Client: The site is an edge of small strands and loops where exposed isoleucines and leucines mingle with glutamines and serines. How does a nanobody cover those greasy patches while satisfying their polar neighbors? The target is a Clostridia protein containing a ferrous iron transporter FeoA-like domain.

Target sequence: MSHVFSLAKLKIGQIGEIVELKENGKTTIMSEKLGIAKGMSVIVLQQAVDWLVQIGSSQITLSKEMLNNIQVKEANI

Starting nanobody: DVQLVESGGGLVQAGGSLGLSCAASGTISSNNIMGWYRQAPGKQREMVATSNSDGNTGYADSAKGRFTISRDNAKNTVYLQMNSLKPEDTAVYYCNYLAPTRSGPFQDYWGQGTQVTVSS

Backbone model:
Amino acid sequence: MSHVFSLAKLKIGQIGEIVELKENGKTTIMSEKLGIAKGMSVIVLQQAVDWLVQIGSSQITLSKEMLNNIQVKEANI
Amino acid sequence: DVQLVESGGGLVQAGGSLGLSCAASGTISSNNIMGWYRQAPGKQREMVATSNSDGNTGYADSAKGRFTISRDNAKNTVYLQMNSLKPEDTAVYYCNYLAPTRSGPFQDYWGQGTQVTVSS
């Protein structure tokens, strides 16, 4: 399926692919400092108050606001 | 490396129940996600239910209310209780293991699959 949706809707165990980062100061830091970019794979590792996700080889804790700034599509299974 | 051993598939009449289990062995990450996917003939493989080691779960809409995933972290085993089965649930069910790595992409292992057939 090629639906694009917020990272906040990615389920535990689904593999997503980043298709868009909404441009703002926080996402600029993610792309420039952490190397997070369109096309990278993402999985949700834990769903606590903030979510622990892995994007590429980096594990990052993201708030609900930041999850909504990242648009993904489901990657092939 | 991780090895997955699935069990519990079979033939059941509509409205019936089945339990699946999957035990993971080998080098098991403490921060892993295990779960079940299924593939019916002519269809793409789809998620059914997943669980991490902290009790977070994911369910496909088709599974909610009928299927329950549970997990025994000490045994690295995940269970899928399937109730109120429908012919549409007929598929090969695959156990999946997914975990982060420190040096590369995710570890992504699959079982060989077990057939579930629900007769009408």
């Amino acid at each position: 399926m090629s639906h694009v949706f917020s990272l906040a809707k990615l389920k535990i165990g689904q593999i997503g692919e980043i298709v868009e980062l909404k441009e703002n100061g926080k996402t600029t830091i993610m792309s420039e400092k952490l190397g997070i970019a369109k096309g990278m794979s993402v999985i949700v590792l834990q769903q606590a108050v903030d979510w622990l996700v892995q994007i590429g080889s980096s594990q990052i804790t993201l708030s609900k606001e930041m999850l909504n700034n990242i648009q993904v599509k489901e990657a092939n299974i | 490396d991780v090895q997955l051993v699935e069990s519990g598939g079979g033939l059941v009449q509509a409205g019936g129940s089945l339990g699946l289990s999957c035990a993971a062995s080998g080098t098991i990450s403490s921060n892993n996600i295990m779960g079940w996917y299924r593939q019916a003939p002519g269809k793409q493989r789809e998620m059914v239910a997943t669980s991490n080691s902290d009790g977070n779960t994911g369910y496909a809409d088709s599974a909610k209310g009928r299927f329950t995933i549970s997990r025994d972290n000490a045994k690295n085993t995940v269970y899928l209780q399937m109730n109120s089965l429908k012919p549409e649930d007929t598929a090969v069910y695959y156990c999946n293991y997914l975990a982060p790595t420190r040096s590369g992409p995710f570890q992504d292992y699959w079982g060989q699959g077990t057939q579930v057939t629900v007769s009408s």

Consultant: We can take it mutation by mutation, comparing each with the baseline, the best design so far. All structures and outcomes here are computed, and none is measured. Nanobody numbering runs sequentially along the chain.

Client: Consider F106A in the binder's CDR3. Does it raise, lower or preserve binding?

Consultant: It sharply lowers predicted binding. The phenylalanine lies against target S41, I43 and Q54, and with alanine the model finds no convincing placement. A methyl group probably cannot cover what the ring does.

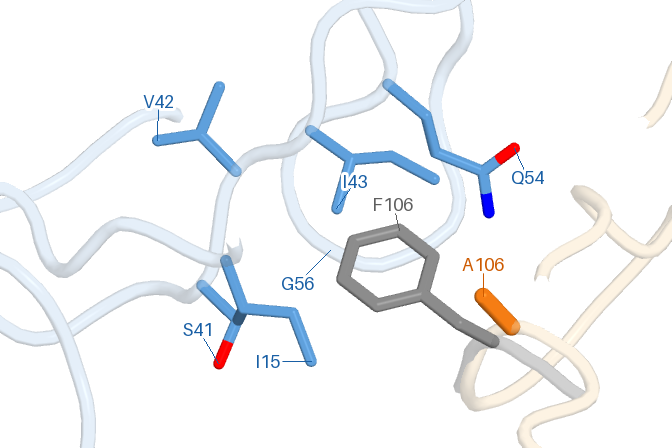
F106A on the earlier pose near target S41, I43 and Q54, with the old side chain gray, the new one orange and the target blue. In every panel, a dashed line is a polar contact in that particular model; a bond that most other predictions lack is treated as absent in the text.

Client: Is F106D an upgrade?

Consultant: No, a predicted downgrade, again without a reliable binding arrangement. Aspartate puts a charge beside target I43, which suggests, along with alanine, that this spot needs nonpolar bulk.

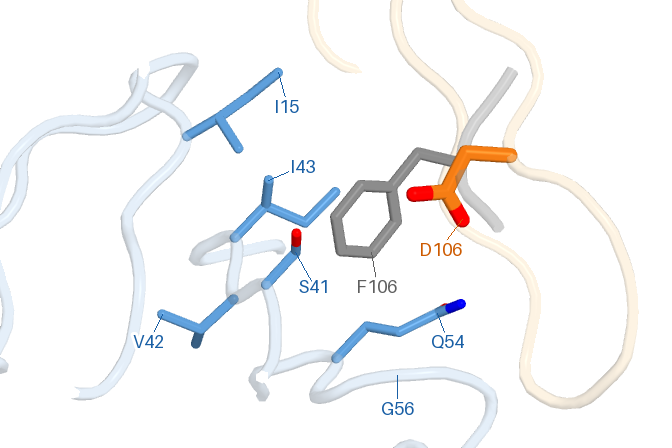
F106D on the earlier pose near target S41, I43 and Q54.

Client: Does N31S in CDR1 gain or lose affinity?

Consultant: It gains predicted affinity and becomes the baseline. Asparagine only grazes target L45, Q46 and Q59, and serine makes no lasting contact, but the binder shifts. Its I33 leaves target I12 and G13 and reaches Q54, its M47 trades K11 for I12, and its N52 hydrogen-bonds to Q59. The benefit may come from this reseating.

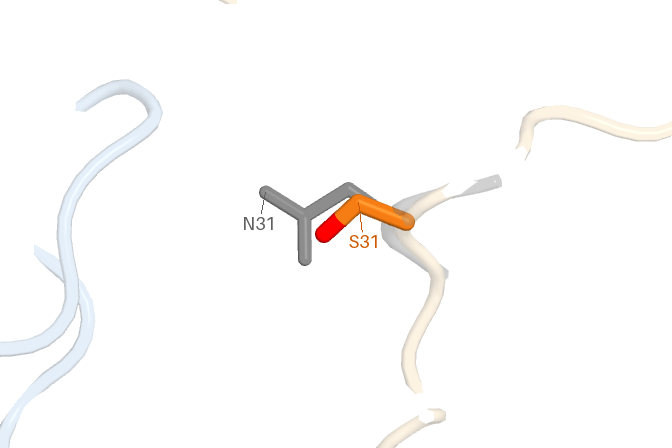
N31S, with the old binder laid onto the new pose and no target residue near enough to show.

Client: After N52S in CDR2, how well does it bind?

Consultant: Less well, by prediction. The shorter serine seems unable to maintain the hydrogen bond to target Q59. Binder N56 picks up that partner, but the backbone bond between binder T101 and target S57 disappears.

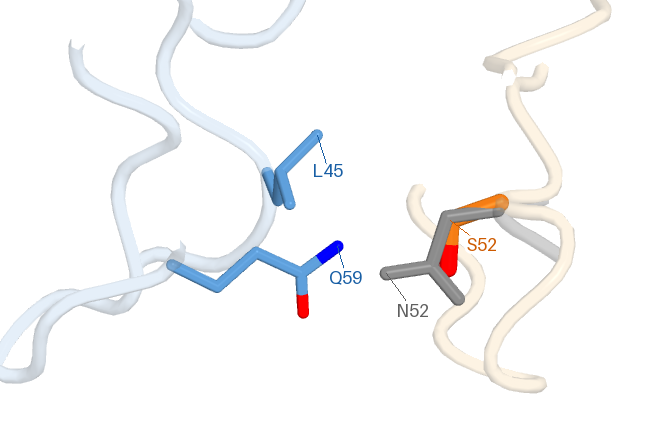
N52S beside target L45 and Q59.

Client: What does G104R in CDR3 do to binding?

Consultant: It lowers it greatly in the prediction. Glycine's backbone hydrogen-bonds to target S41, whereas the arginine variant has no dependable placement. The loop may need glycine's compactness or its unusual backbone angles.

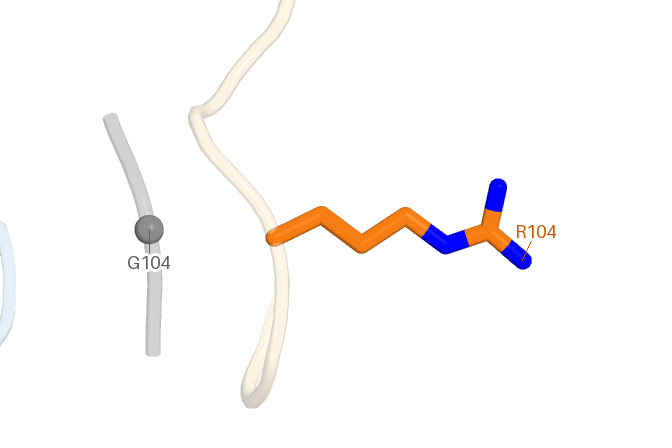
G104R on the earlier pose, with no target residue near enough to show.

Client: Would P100Q, also in CDR3, be an upgrade?

Consultant: No, a large predicted downgrade. Proline rests against target Q54, and with glutamine the complex becomes uncertain. The ring plausibly both supplies a contact and holds the loop in shape.

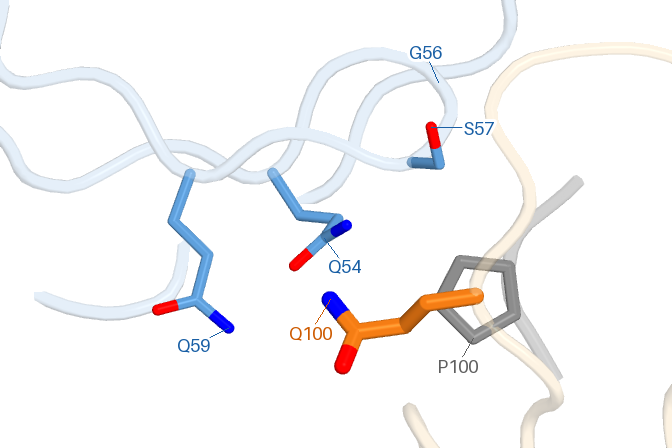
P100Q on the earlier pose near target Q54, G56, S57 and Q59.

Client: Does R102K in that loop gain or lose affinity?

Consultant: It loses predicted affinity. Arginine brushes target M40, G56 and S57, while lysine holds no steady contact. Binder S31 gains target S57 and I33 swaps L45 for I43, but L98 loses I43 and P100 loses Q54. Positive charge alone appears insufficient.

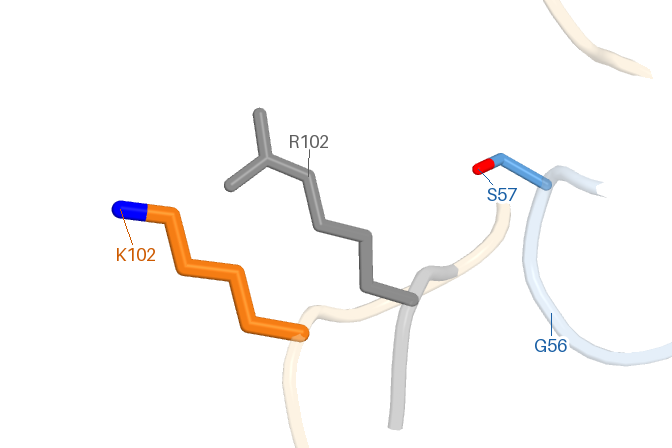
R102K beside target G56 and S57.

Client: How well does it bind after T50S in CDR2?

Consultant: Much less well, the model suggests, with no trustworthy placement. Threonine only skims target I12 and L45, so contacts hardly explain a loss this large. Its methyl group might support the binder's local shape.

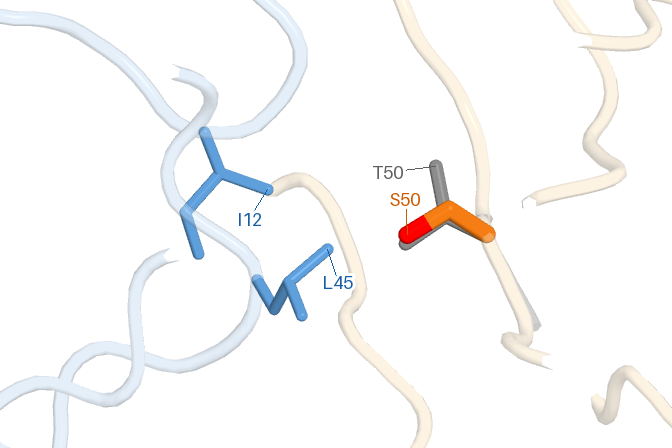
T50S beside target I12 and L45.

Client: Consider R102T. Is binding raised, lowered or preserved?

Consultant: Lowered, in the prediction. Threonine makes the same glancing contacts with target M40, G56 and S57 as arginine, so the interface offers no clear reason.

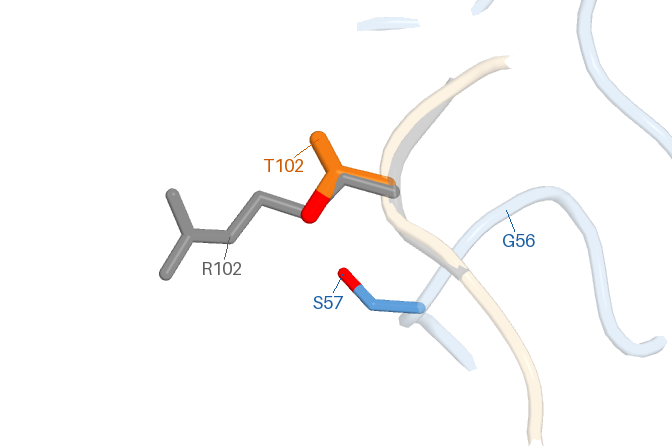
R102T beside target G56 and S57.

Client: Is N56L in CDR2 an upgrade?

Consultant: No, a steep predicted downgrade. Asparagine sits against target L52, which might seem to invite leucine, yet no credible complex emerges. With target glutamines nearby, the polar amide may matter, or it may stabilize the CDR2 turn.

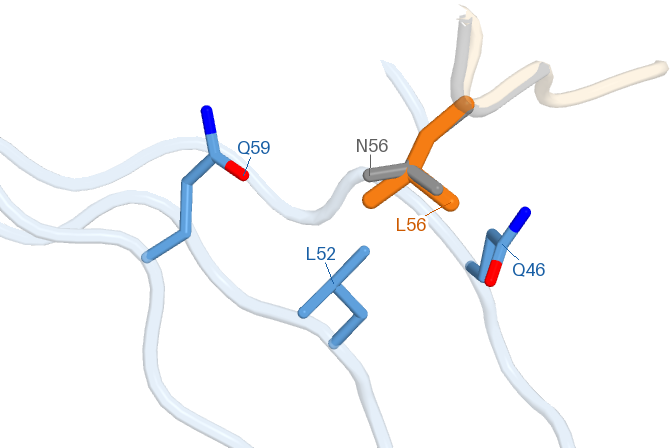
N56L on the earlier pose near target Q46, L52 and Q59.

Client: Does D108N in CDR3 gain or lose affinity?

Consultant: Neither; predicted affinity is about conserved, and the baseline stays. Asparagine settles against target I77, which aspartate only grazes. Binder S31 gains target Q54 and S57 and I33 moves from L45 to I43, while L98 loses I43 and P100 loses Q54. These exchanges may cancel out.

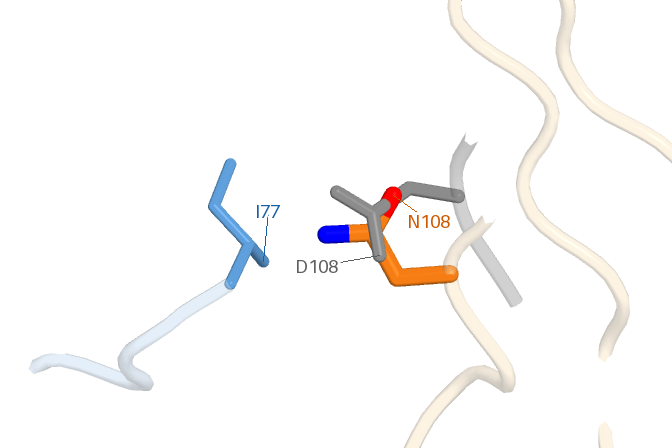
D108N beside target I77.

Client: And after G104F, how well does it bind?

Consultant: Less well, according to the model. The binder adopts a different pose, with phenylalanine just reaching target Q46 and the backbone bond to S41 gone. As with arginine, a large side chain seems incompatible with the loop's close approach.

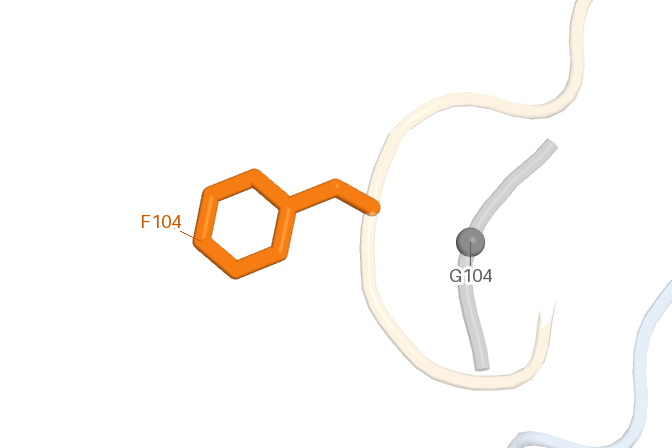
G104F, with the old binder laid onto the new pose and no target residue near enough to show.

Client: Does R102G raise, lower or preserve binding?

Consultant: It lowers predicted binding drastically, leaving no reliable placement. Arginine's light contacts with target M40, G56 and S57 explain little. Since lysine and threonine also fall short, arginine may help organize CDR3, with glycine loosening it most.

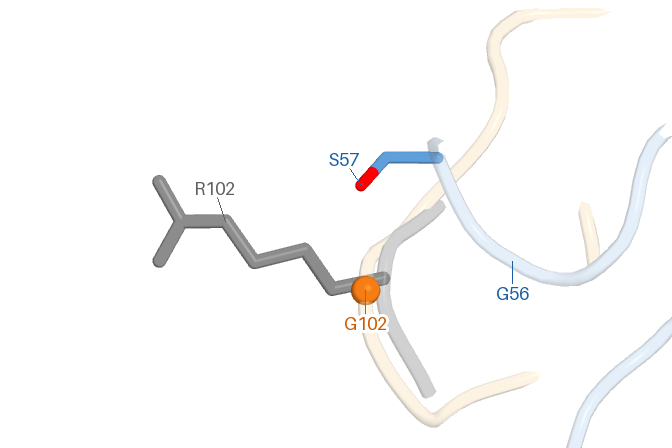
R102G beside target G56 and S57.

Client: Is G58A in CDR2 an upgrade?

Consultant: No, a severe predicted downgrade. Glycine has only a faint contact with target L45, and the alanine variant finds no convincing position. The contacts don't explain why one methyl costs so much.

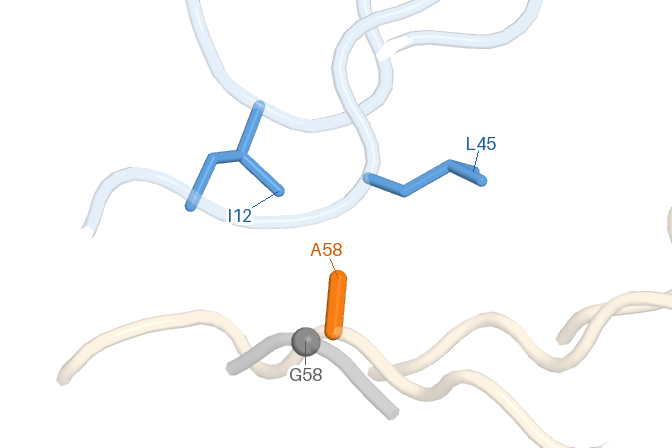
G58A beside target I12 and L45.

Client: With D108T, is affinity gained or lost?

Consultant: Predicted affinity is gained, so D108T joins N31S in the baseline. Threonine rests against target I77, and the surrounding contacts rearrange as they do with asparagine. Because asparagine brings no gain, removing the charge seems insufficient; threonine's branched, partly nonpolar side chain may suit isoleucine better.

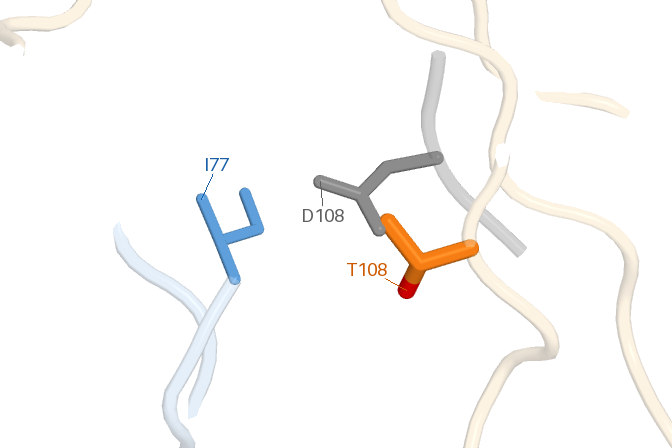
D108T beside target I77.

Client: How well does it bind after S31D?

Consultant: About as well as before, by prediction, so serine stays. Serine touches target S57 and bonds to Q54 through its backbone, whereas aspartate hydrogen-bonds to Q59. Binder I33 exchanges target I43 for L45, P100 regains Q54 and G104 bonds to S41, but M47 loses G13 and N52 loses L45. It looks like an even trade.

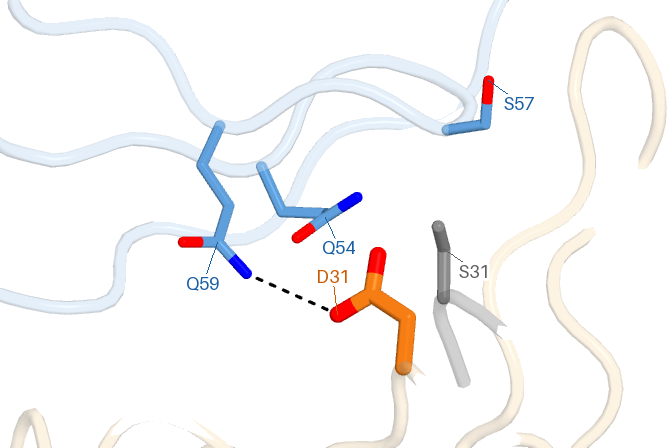
S31D beside target Q54, S57 and Q59.

Client: Consider G58L. What happens to binding?

Consultant: Predicted binding rises, and the baseline becomes N31S/G58L/D108T. Where glycine merely skirts target I12 and L45, leucine nestles against I12, V44, L45, Q46 and Q47. Binder I33 regains target L45 while losing I43, Y37 presses against G13, and N56 meets Q46, though S31 gives up Q54 and S57. Leucine probably fills a largely nonpolar hollow that alanine is too short to span.

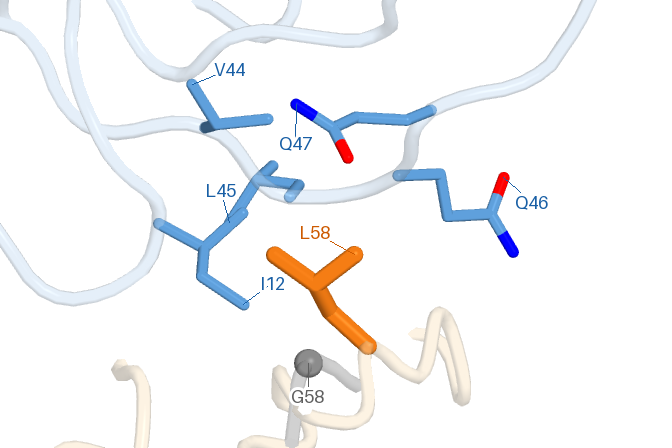
G58L among target I12, V44, L45, Q46 and Q47.

Client: Is L58A an upgrade?

Consultant: No, a large predicted downgrade. Alanine keeps only target I12, and the contacts gained by binder I33, Y37 and N56 vanish. Binder S31 recovers target Q54 and S57, and N56 bonds to Q59, evidently without compensating. This supports the idea that leucine's reach is what counts.

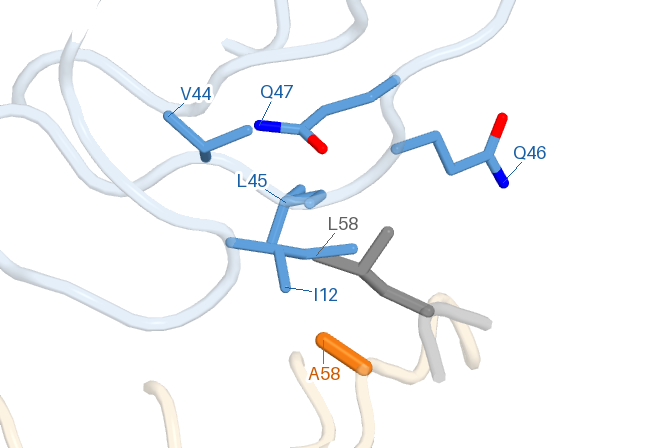
L58A among target I12, V44, L45, Q46 and Q47.

Client: Which design comes out best overall?

Consultant: N31S/G58L/D108T, which has a confidently modelled interface and is predicted to bind far better than the starting nanobody.

Final sequence: DVQLVESGGGLVQAGGSLGLSCAASGTISSSNIMGWYRQAPGKQREMVATSNSDGNTLYADSAKGRFTISRDNAKNTVYLQMNSLKPEDTAVYYCNYLAPTRSGPFQTYWGQGTQVTVSS

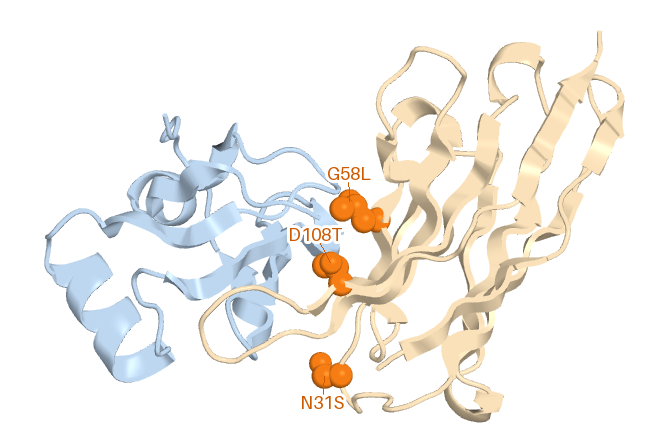
The final complex, with the target pale blue, the binder pale orange and the side chains changed by N31S/G58L/D108T as orange spheres.

Client: So what does this target want from a binder?

Consultant: The predictions favor nonpolar side chains large enough to cover its exposed patches: binder L58 against target I12, V44 and L45, and binder F106 across I15, V42 and I43. At target I77 they favor threonine at binder position 108, alongside framework Y37 and W110. Binder I33, M47 and L98 add further nonpolar contact, though they are not varied here.

They also favor a CDR3 that keeps P100, R102 and G104, with backbone hydrogen bonds from binder T101 to target S57 and from G104 to G39 and S41. Near the target's glutamines, binder N52 and N56 are best kept as asparagine, while position 31 accepts serine or aspartate.

The predictions argue against alanine at binder 58 or 106, aspartate at 106, bulk at 104 and leucine at 56. They also caution against replacing lightly contacting residues such as T50 and R102, which may matter more than their contacts suggest.